# Fitting a minibinder to a BrnT family toxin

The site on this bacterial BrnT family toxin poses a mixed chemical problem. Nonpolar side chains lie among charged ones, spread over strands, loops and a stretch of helix. A binder has to cover the greasy parts without shutting polar groups away from water and leaving them unpaired.

Target sequence: MCVGQVVFEWNNEKNAKNKKKHGVDFEEAITIFFNMPLRVVFDPDHSEKEDRYIAIGISIKSRTLVVVHCESEDGKLVRIISARKATKNEAKILLGE

Starting binder, 87 residues: RRRAPLLFLRIAKINAERAKTVEEARFVMESAIETLRFQAKNMPPEARRVAAEFLRTEEFTRFFSEMAKKYGPEFLDFWRRLKSLLQ

Predicted starting complex, target first:
Amino acid sequence: MCVGQVVFEWNNEKNAKNKKKHGVDFEEAITIFFNMPLRVVFDPDHSEKEDRYIAIGISIKSRTLVVVHCESEDGKLVRIISARKATKNEAKILLGE
Amino acid sequence: RRRAPLLFLRIAKINAERAKTVEEARFVMESAIETLRFQAKNMPPEARRVAAEFLRTEEFTRFFSEMAKKYGPEFLDFWRRLKSLLQ
Repeated sequence: MCVGQVVFEWNNEKNAKNKKKHGVDFEEAITIFFNMPLRVVFDPDHSEKEDRYIAIGISIKSRTLVVVHCESEDGKLVRIISARKATKNEAKILLGE
Repeated sequence: RRRAPLLFLRIAKINAERAKTVEEARFVMESAIETLRFQAKNMPPEARRVAAEFLRTEEFTRFFSEMAKKYGPEFLDFWRRLKSLLQ
């Protein structure tokens, strides 16, 4: 799925599992990248082949989500790994607290 | 080598380009600065250098020039502030 010059991709089976497990599909998850505020942190607990990031933001459904993703070297290709609702404490990170 | 988290800079550019008012564009830029400030706390020097080079590409140079032309010179200040966070 393309938004501007950024392409979002995911495994369809993982999307279905994520929706069943967490109540969040990846179509909703990518909307956090286009709403403000948005926070992104590096996830140090991943392999050398794949730099994972954790994004926290507000979805088009007005939910605060935590989205795990990988980025290409130039940031134009994004693979969604998982998504869920943020906890109350995680939502505070979004506000700078 | 760890890569810089460049997606949010591209997203900020897209959101600012889509803005309907200077107030929306300003909000996008302030949010991008806050995100980078948070990110920079944990960036190794190599990732900082890559991010700084990214902000100086023709793409971003043109973007900030056009935003300043459209909305005023404060957008050149946003560019300077982003770059300064990566020093």

Every structure and every effect on binding described here comes from computational prediction, and none is measured. Each mutant is made from the best design so far, the incumbent, and compared with it. All changes are in the binder.

## Arg10Trp and Ile11Tyr

Q: Do Arg10Trp and Ile11Tyr render the binder less effective?

A: Yes, it is predicted to be less effective. In the binder's first helix, Arg10 lies against target Val6, Gly75 and Lys76 and hydrogen-bonds to the Asp74 backbone, while Ile11 meets target Phe33 and Phe34. The mutant cannot be placed reliably, perhaps because the aromatic rings need too much room. The starting design stays.

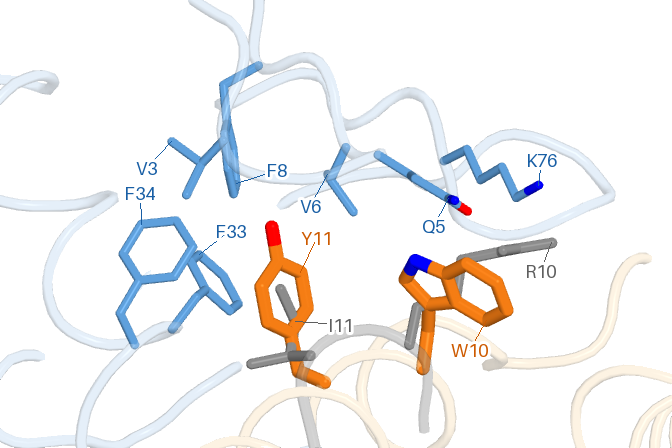
Arg10Trp and Ile11Tyr, with old side chains in gray, new ones in orange, and target residues including Val6, Phe33, Phe34 and Lys76 in blue. Only one of the repeated predictions is pictured each time, with dashes for its possible hydrogen bonds; some don't hold up in repeat predictions, and the text doesn't count them.

## Arg1Tyr and Leu6Arg

Q: Do Arg1Tyr and Leu6Arg strengthen the binder's hold?

A: No, predicted binding gets weaker, and the pair is dropped. Binder Arg1 only grazes target Asp51, while Leu6 makes a backbone hydrogen bond to target Glu71. Arginine might seem suited to that acidic neighbor, but no dependable pose emerges, so the cause stays open.

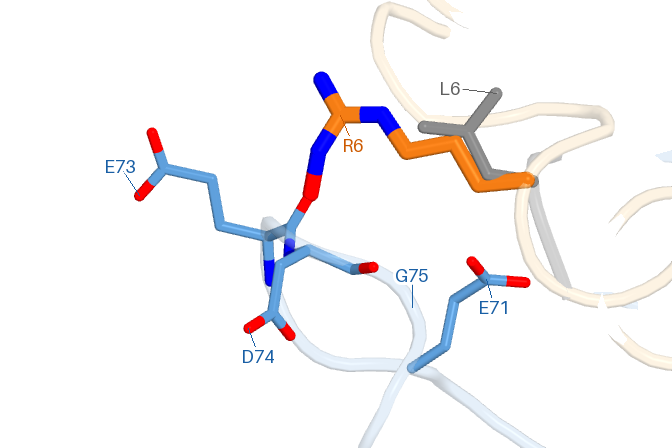
Leu6Arg beside target Glu71, Glu73, Asp74 and Gly75.

## Leu7Asp and Phe38Gly

Q: Is binding lost with Leu7Asp and Phe38Gly?

A: Yes, modelled binding declines. Binder Leu7 nestles among target Val6, Phe33, Glu71 and Val78, and Phe38, in the second helix, rests on target Val41. Aspartate would bring negative charge into greasy surroundings beside a glutamate, while glycine removes a ring and tends to loosen helices. Either could explain the uncertain pose, and neither is kept.

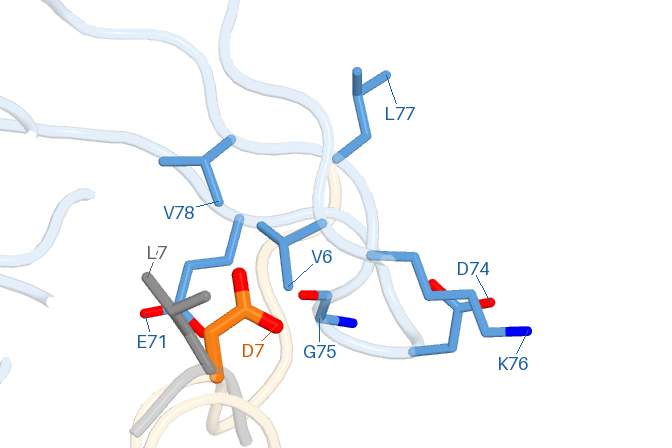
Leu7Asp laid onto the earlier design's pose, near target Val6, Glu71 and Val78.

## Arg3Asn and Pro5Leu

Q: Do Arg3Asn and Pro5Leu make this a weaker binder?

A: Yes, weaker by prediction. In the binder's opening loop, Arg3 makes backbone hydrogen bonds to target Asp51 and Tyr53, and Pro5 leans on that tyrosine. The mutant has no clear placement, possibly because the loop needs proline's stiffness. The starting design remains the incumbent.

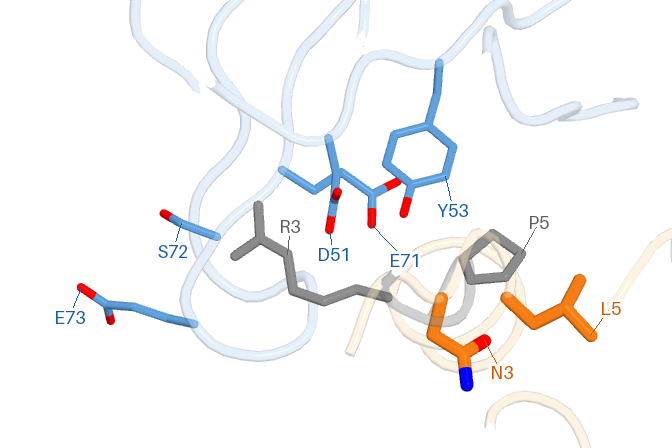
Arg3Asn and Pro5Leu with target Asp51, Tyr53 and Glu73.

## Arg1Gly and Gln39Leu

Q: Do Arg1Gly and Gln39Leu leave the binder less effective?

A: No, it is predicted to be far more effective, and this mutant becomes the incumbent. Binder position 1 skims target Asp51 either way. In the second helix, Gln39 touches target Val40 and hydrogen-bonds to its backbone, whereas Leu39 lies against target Val41, Phe42 and Tyr53. Covering these nonpolar surfaces plausibly outweighs the lost bond, though neither change is tested alone. Binder Asn15 and Ser31 also gain hydrogen bonds to the backbones of target Phe33 and Leu38, respectively.

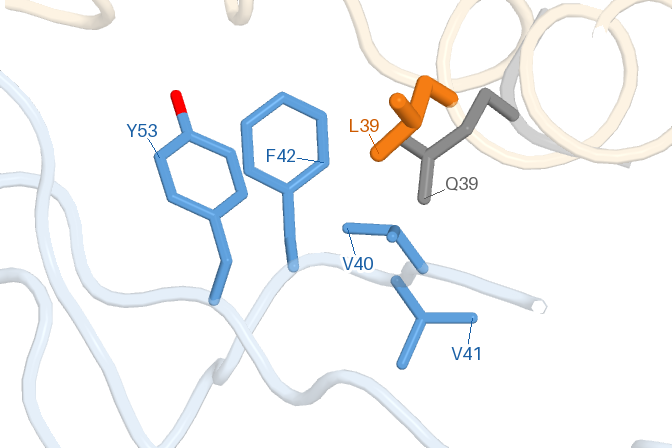
Gln39Leu against target Val40, Val41, Phe42 and Tyr53.

## Leu6Ala and Glu34Arg

Q: Do Leu6Ala and Glu34Arg tighten the binder's grip?

A: No, computed binding gets much weaker, and the incumbent stands. Binder Leu6 contacts target Asp74 as well as Glu71, and alanine would cover less surface there. Binder Glu34 sits just within reach of target Arg39, so arginine could turn attraction into repulsion. The pose is too uncertain to separate these possibilities.

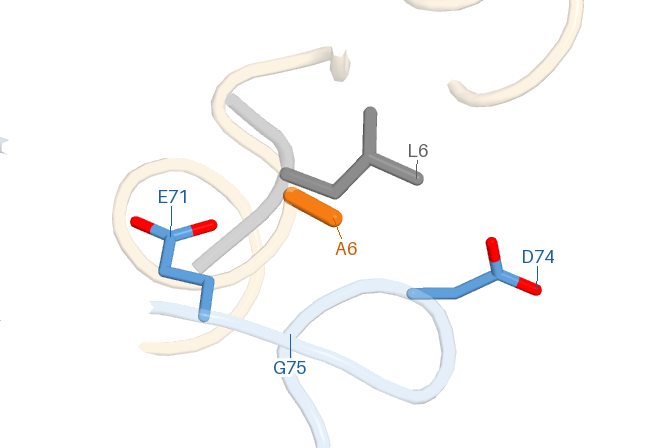
Leu6Ala near target Glu71, Asp74 and Gly75.

## Leu6Met and Phe38Trp

Q: Is binding lost with Leu6Met and Phe38Trp?

A: Yes, predicted binding declines, so neither carries forward. Met6 keeps leucine's contacts with target Glu71 and Asp74. Trp38 retains phenylalanine's contact with target Arg39 but gives up Val41. Binder Pro5 also leaves target Tyr53, and binder Asn15 leaves target Phe34. Despite some new loop contacts, this suggests a poorer overall fit.

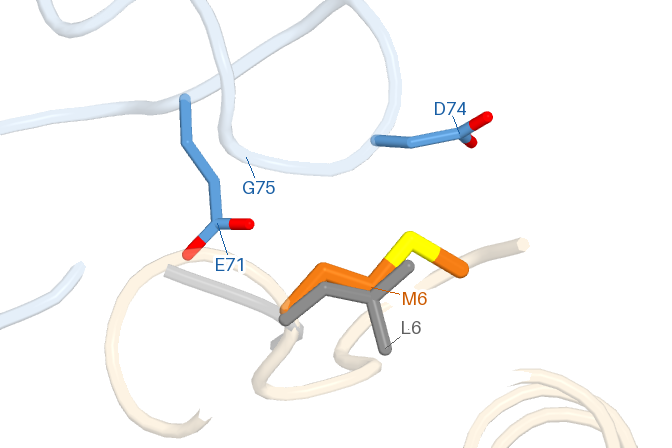
Leu6Met alongside target Glu71, Asp74 and Gly75.

## Leu7Tyr and Arg10Asp

Q: Do Leu7Tyr and Arg10Asp make the binder weaker?

A: Yes, far weaker in the prediction, and both are discarded. Tyrosine may be too large for leucine's place among target Val6, Phe33 and Val78. Aspartate lacks arginine's reach and cannot donate its side-chain hydrogen bond to the target's Asp74 backbone. With no trustworthy pose, these explanations remain inferences.

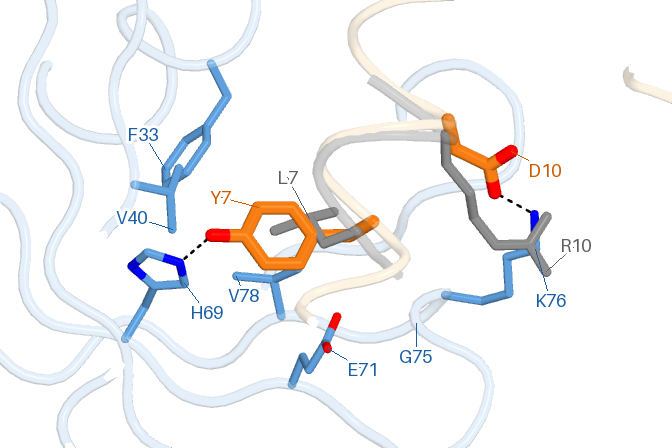
Leu7Tyr and Arg10Asp with target Phe33, Glu71, Lys76 and Val78.

## Pro5Lys and Phe38Leu

Q: Do Pro5Lys and Phe38Leu render the binder less effective?

A: Yes, it is expected to be much less effective. The incumbent, which stays, sets Pro5 against target Tyr53 and Phe38 against target Arg39 and Val41. The mutant's position is unresolved. Flexible, charged lysine may be a poor substitute for proline's compact ring, although leucine could contribute too.

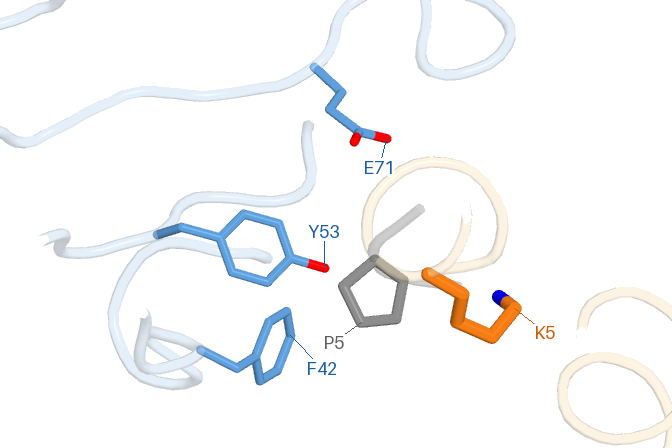
Pro5Lys near target Phe42, Tyr53 and Glu71.

## Pro5Phe and Glu34Gln

Q: Do Pro5Phe and Glu34Gln strengthen the hold on the target?

A: No, modelled binding gets far weaker, and the pair is set aside. Phenylalanine could in principle stack on target Tyr53, yet no convincing pose appears, hinting that greasiness cannot replace proline's shape. Glutamine also removes a negative charge near target Arg39.

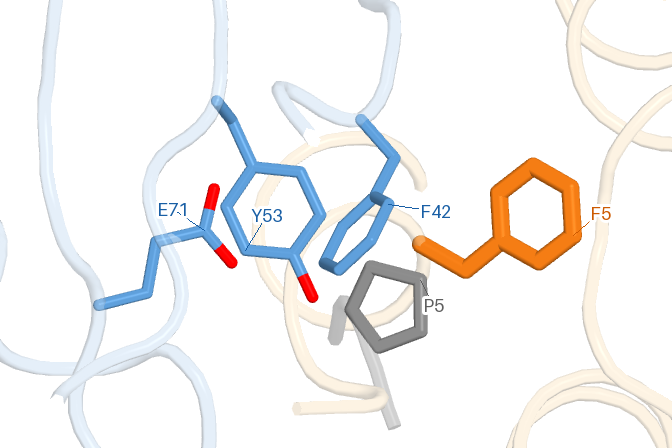
Pro5Phe beside target Phe42, Tyr53 and Glu71.

## Leu7Val and Ser31Asn

Q: Is binding lost with Leu7Val and Ser31Asn?

A: No, a large gain is predicted, making this the incumbent. Val7 gives up target Val6 and Phe33 but stays against Glu71, Gly75 and Val78, with its backbone hydrogen bond intact. In the second helix, Asn31 keeps serine's hydrogen bond to the target's Leu38 backbone and also reaches Met36 and Pro37. That added coverage may help, as may an easier fit for valine, but their shares cannot be separated.

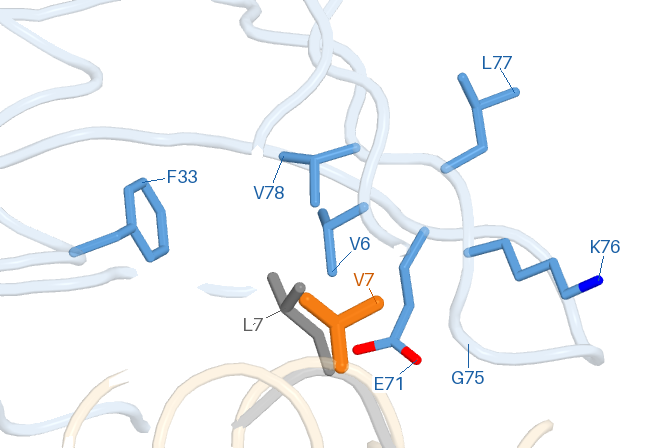
Leu7Val among target Val6, Phe33, Glu71, Gly75 and Val78.

## Phe8His and Lys13Gln

Q: Do Phe8His and Lys13Gln make this a weaker binder?

A: Yes, a far weaker one by computation, so neither is kept. In the first helix, Phe8 only brushes target Val40, while His8 contacts target Val40 and His69 and hydrogen-bonds to the latter. Binder position 13 has no lasting contact either way. The added contacts do not explain the decline, though taking polar histidine out of water may be costly.

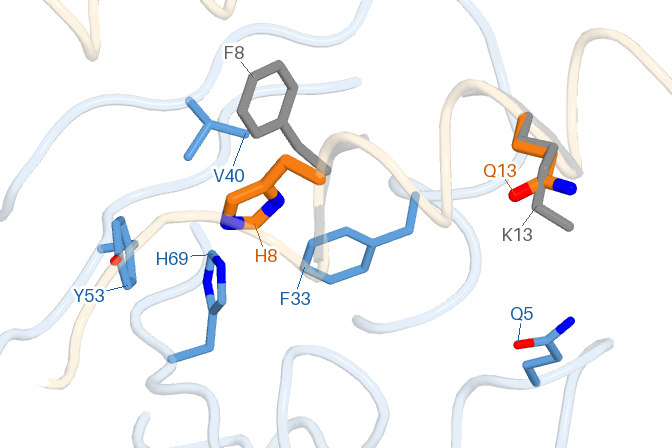
Phe8His and Lys13Gln with target Gln5, Val40 and His69.

## Ala4His and Lys13Thr

Q: Do Ala4His and Lys13Thr leave the binder less effective?

A: Yes, much less effective in the model, and the incumbent holds. Like alanine, His4 only skirts target Tyr53 and Glu71, adding a faint touch on Ser72. Thr13 makes no steady contact. Binder Pro5 loses target Phe42, while binder Leu39 gains target Tyr53. These small shifts leave so large a drop unexplained.

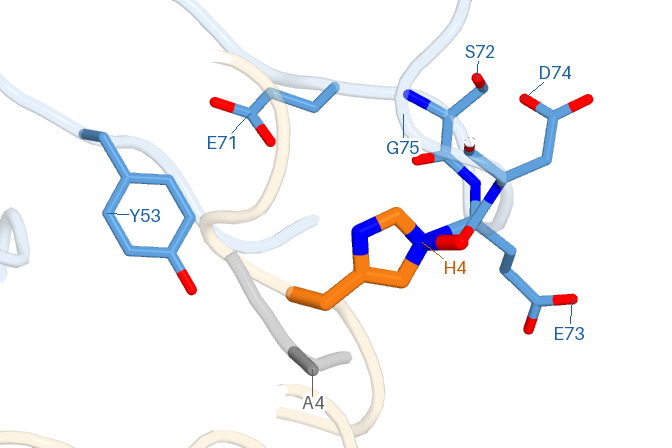
Ala4His near target Tyr53, Glu71 and Ser72.

## Arg2Lys and Leu39Gln

Q: Do Arg2Lys and Leu39Gln strengthen binding?

A: No, predicted binding gets far weaker, and both are dropped. Lys2 grazes target Asp51 just as arginine does. Gln39 recovers its hydrogen bond to the target's Val40 backbone but forfeits leucine's packing across Val40, Val41 and Phe42. This reversal supports the inference that a nonpolar side chain suits this strand, although position 2 changes too.

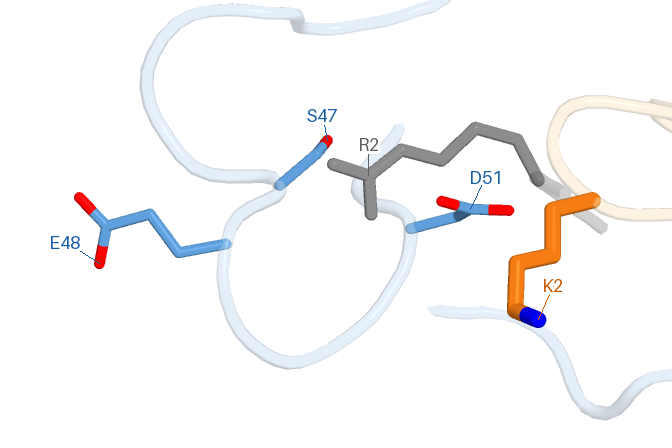
Arg2Lys with target Ser47, Glu48 and Asp51.

## Phe38Met and Phe54Tyr

Q: Is binding lost with Phe38Met and Phe54Tyr?

A: No, computed binding is roughly preserved, and the incumbent keeps its place. Phe38 rests on target Arg39, whereas Met38 only brushes target Arg39 and Ile93. Position 54, in the binder's third helix, stays at the fringe near target Asp74. An aromatic ring at binder position 38 thus seems dispensable.

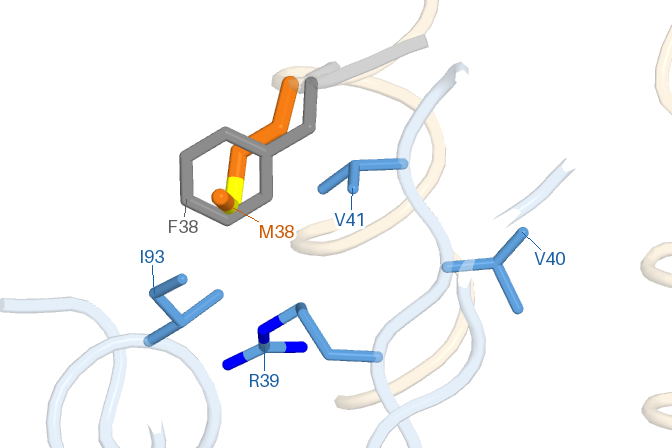
Phe38Met beside target Arg39, Val41 and Ile93.

## Val7Ala and Arg81Glu

Q: Do Val7Ala and Arg81Glu make the binder weaker?

A: No, it is predicted to be stronger, and becomes the incumbent. Ala7 lets go of target Val78 but keeps the backbone hydrogen bond to Glu71 and the packing against Glu71 and Gly75. Binder Phe8 now settles onto target Leu38 and Val40, and binder Arg10 hydrogen-bonds to target Gln5. A smaller side chain may let the helix seat more closely. Position 81, in the binder's fifth helix, has no steady contact, but its charge reversal could act indirectly.

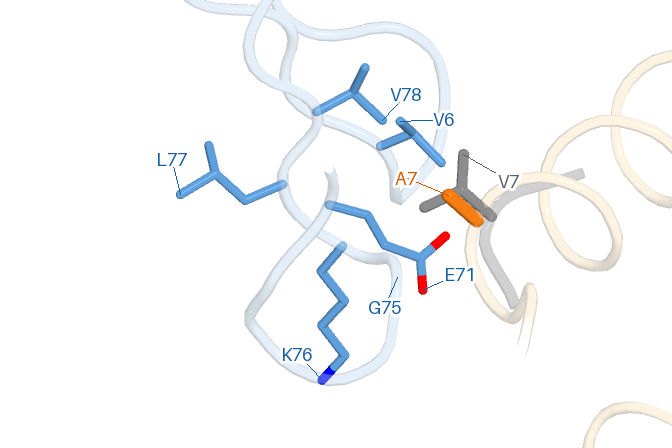
Val7Ala among target Val6, Glu71, Gly75 and Val78.

## Arg3Gln and Leu6Lys

Q: Do Arg3Gln and Leu6Lys render the binder less effective?

A: Yes, less effective by prediction, so neither stays. Gln3 makes backbone hydrogen bonds to target Asp51 and Tyr53 but lacks arginine's contact with Phe42. Lys6 retains leucine's contacts and adds a hydrogen bond to the target's Glu73 backbone. Binder Arg10 trades its bond to target Gln5 for one to the Gly75 backbone. The new polar contacts apparently fail to repay the losses.

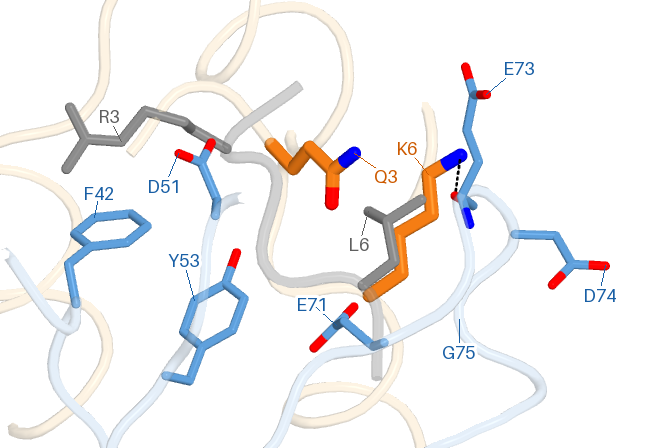
Arg3Gln and Leu6Lys with target Phe42, Asp51, Glu71 and Glu73.

## Arg2Phe and Glu34His

Q: Do Arg2Phe and Glu34His tighten the hold on the target?

A: No, modelled binding gets much weaker, and the incumbent stands. Arg2 scarcely reaches target Asp51, whereas Phe2 lies against target Phe42 and Asp51. His34 remains marginal beside target Arg39. Elsewhere, binder Ala4 and Arg10 lose hydrogen bonds to target Tyr53 and Gln5, and binder Ile14 leaves target Phe34. The local gain may come at the expense of the wider fit.

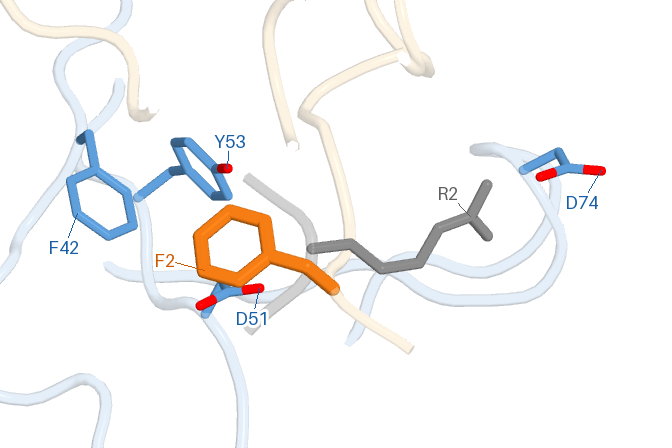
Arg2Phe near target Phe42, Asp51 and Tyr53.

## Pro5Val and Asn31Asp

Q: Is binding lost with Pro5Val and Asn31Asp?

A: Yes, predicted binding declines steeply, and neither is adopted. Valine removes the proline ring that meets target Tyr53. Aspartate cannot donate asparagine's hydrogen bond to the target's Leu38 backbone, and would put charge beside Met36 and Pro37. Either could account for the lack of a reliable pose.

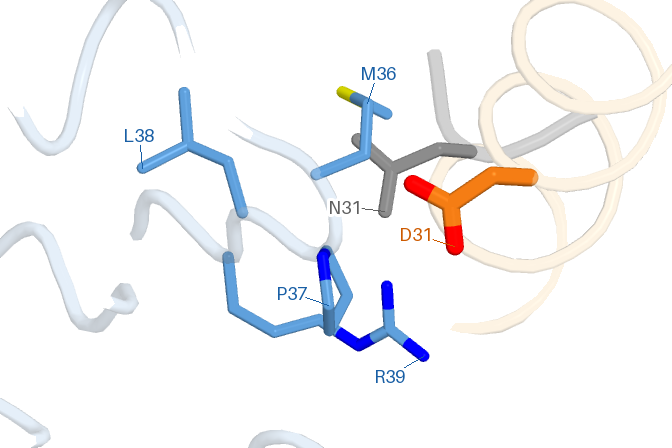
Asn31Asp beside target Met36, Pro37, Leu38 and Arg39.

## The final design

The best design overall is the Val7Ala and Arg81Glu mutant, predicted to bind far better than the start, with a confidently modelled interface. Relative to the start, it carries Arg1Gly, Leu7Ala, Ser31Asn, Gln39Leu and Arg81Glu.

Final sequence: GRRAPLAFLRIAKINAERAKTVEEARFVMENAIETLRFLAKNMPPEARRVAAEFLRTEEFTRFFSEMAKKYGPEFLDFWRELKSLLQ

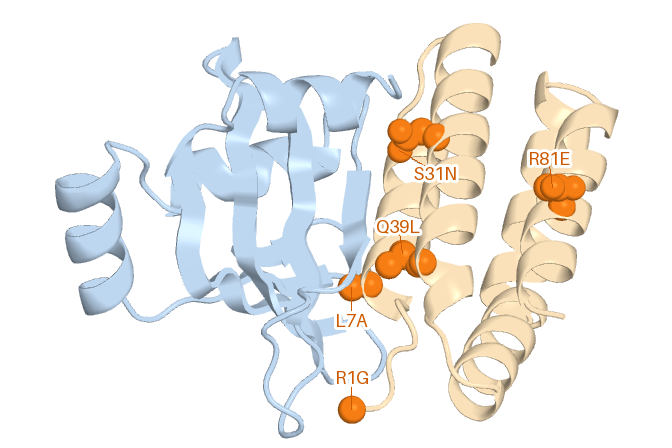
The final complex, with the target pale blue, the binder pale orange, and side chains that differ from the start as orange spheres.

## What this target wants from a binder

Because the changes come in pairs, preferences at single positions are inferences. Along the binder's second helix, the predictions favor nonpolar leucine at 39, covering target Val40, Val41 and Phe42, and neutral asparagine at 31, which hydrogen-bonds to the target's Leu38 backbone while touching Met36 and Pro37.

In the first helix they favor leucine at 6 and a small nonpolar residue at 7, both making backbone hydrogen bonds to target Glu71. They also favor keeping Phe8 on target Leu38 and Val40, Ile11 on target Phe33 and Phe34, and the long hydrogen-bond donor Arg10 near target Gln5 and Asp74. In the opening loop, Arg3 meets target Phe42 and Asp51, and Pro5 meets target Tyr53. Every mutant lacking that proline loses a dependable pose.

The predictions argue against replacing binder Pro5, putting bulk or negative charge at 7, placing an acid at 31, or returning glutamine to 39. They also discourage collecting contacts for their own sake, since several mutants gain a hydrogen bond and still fare worse.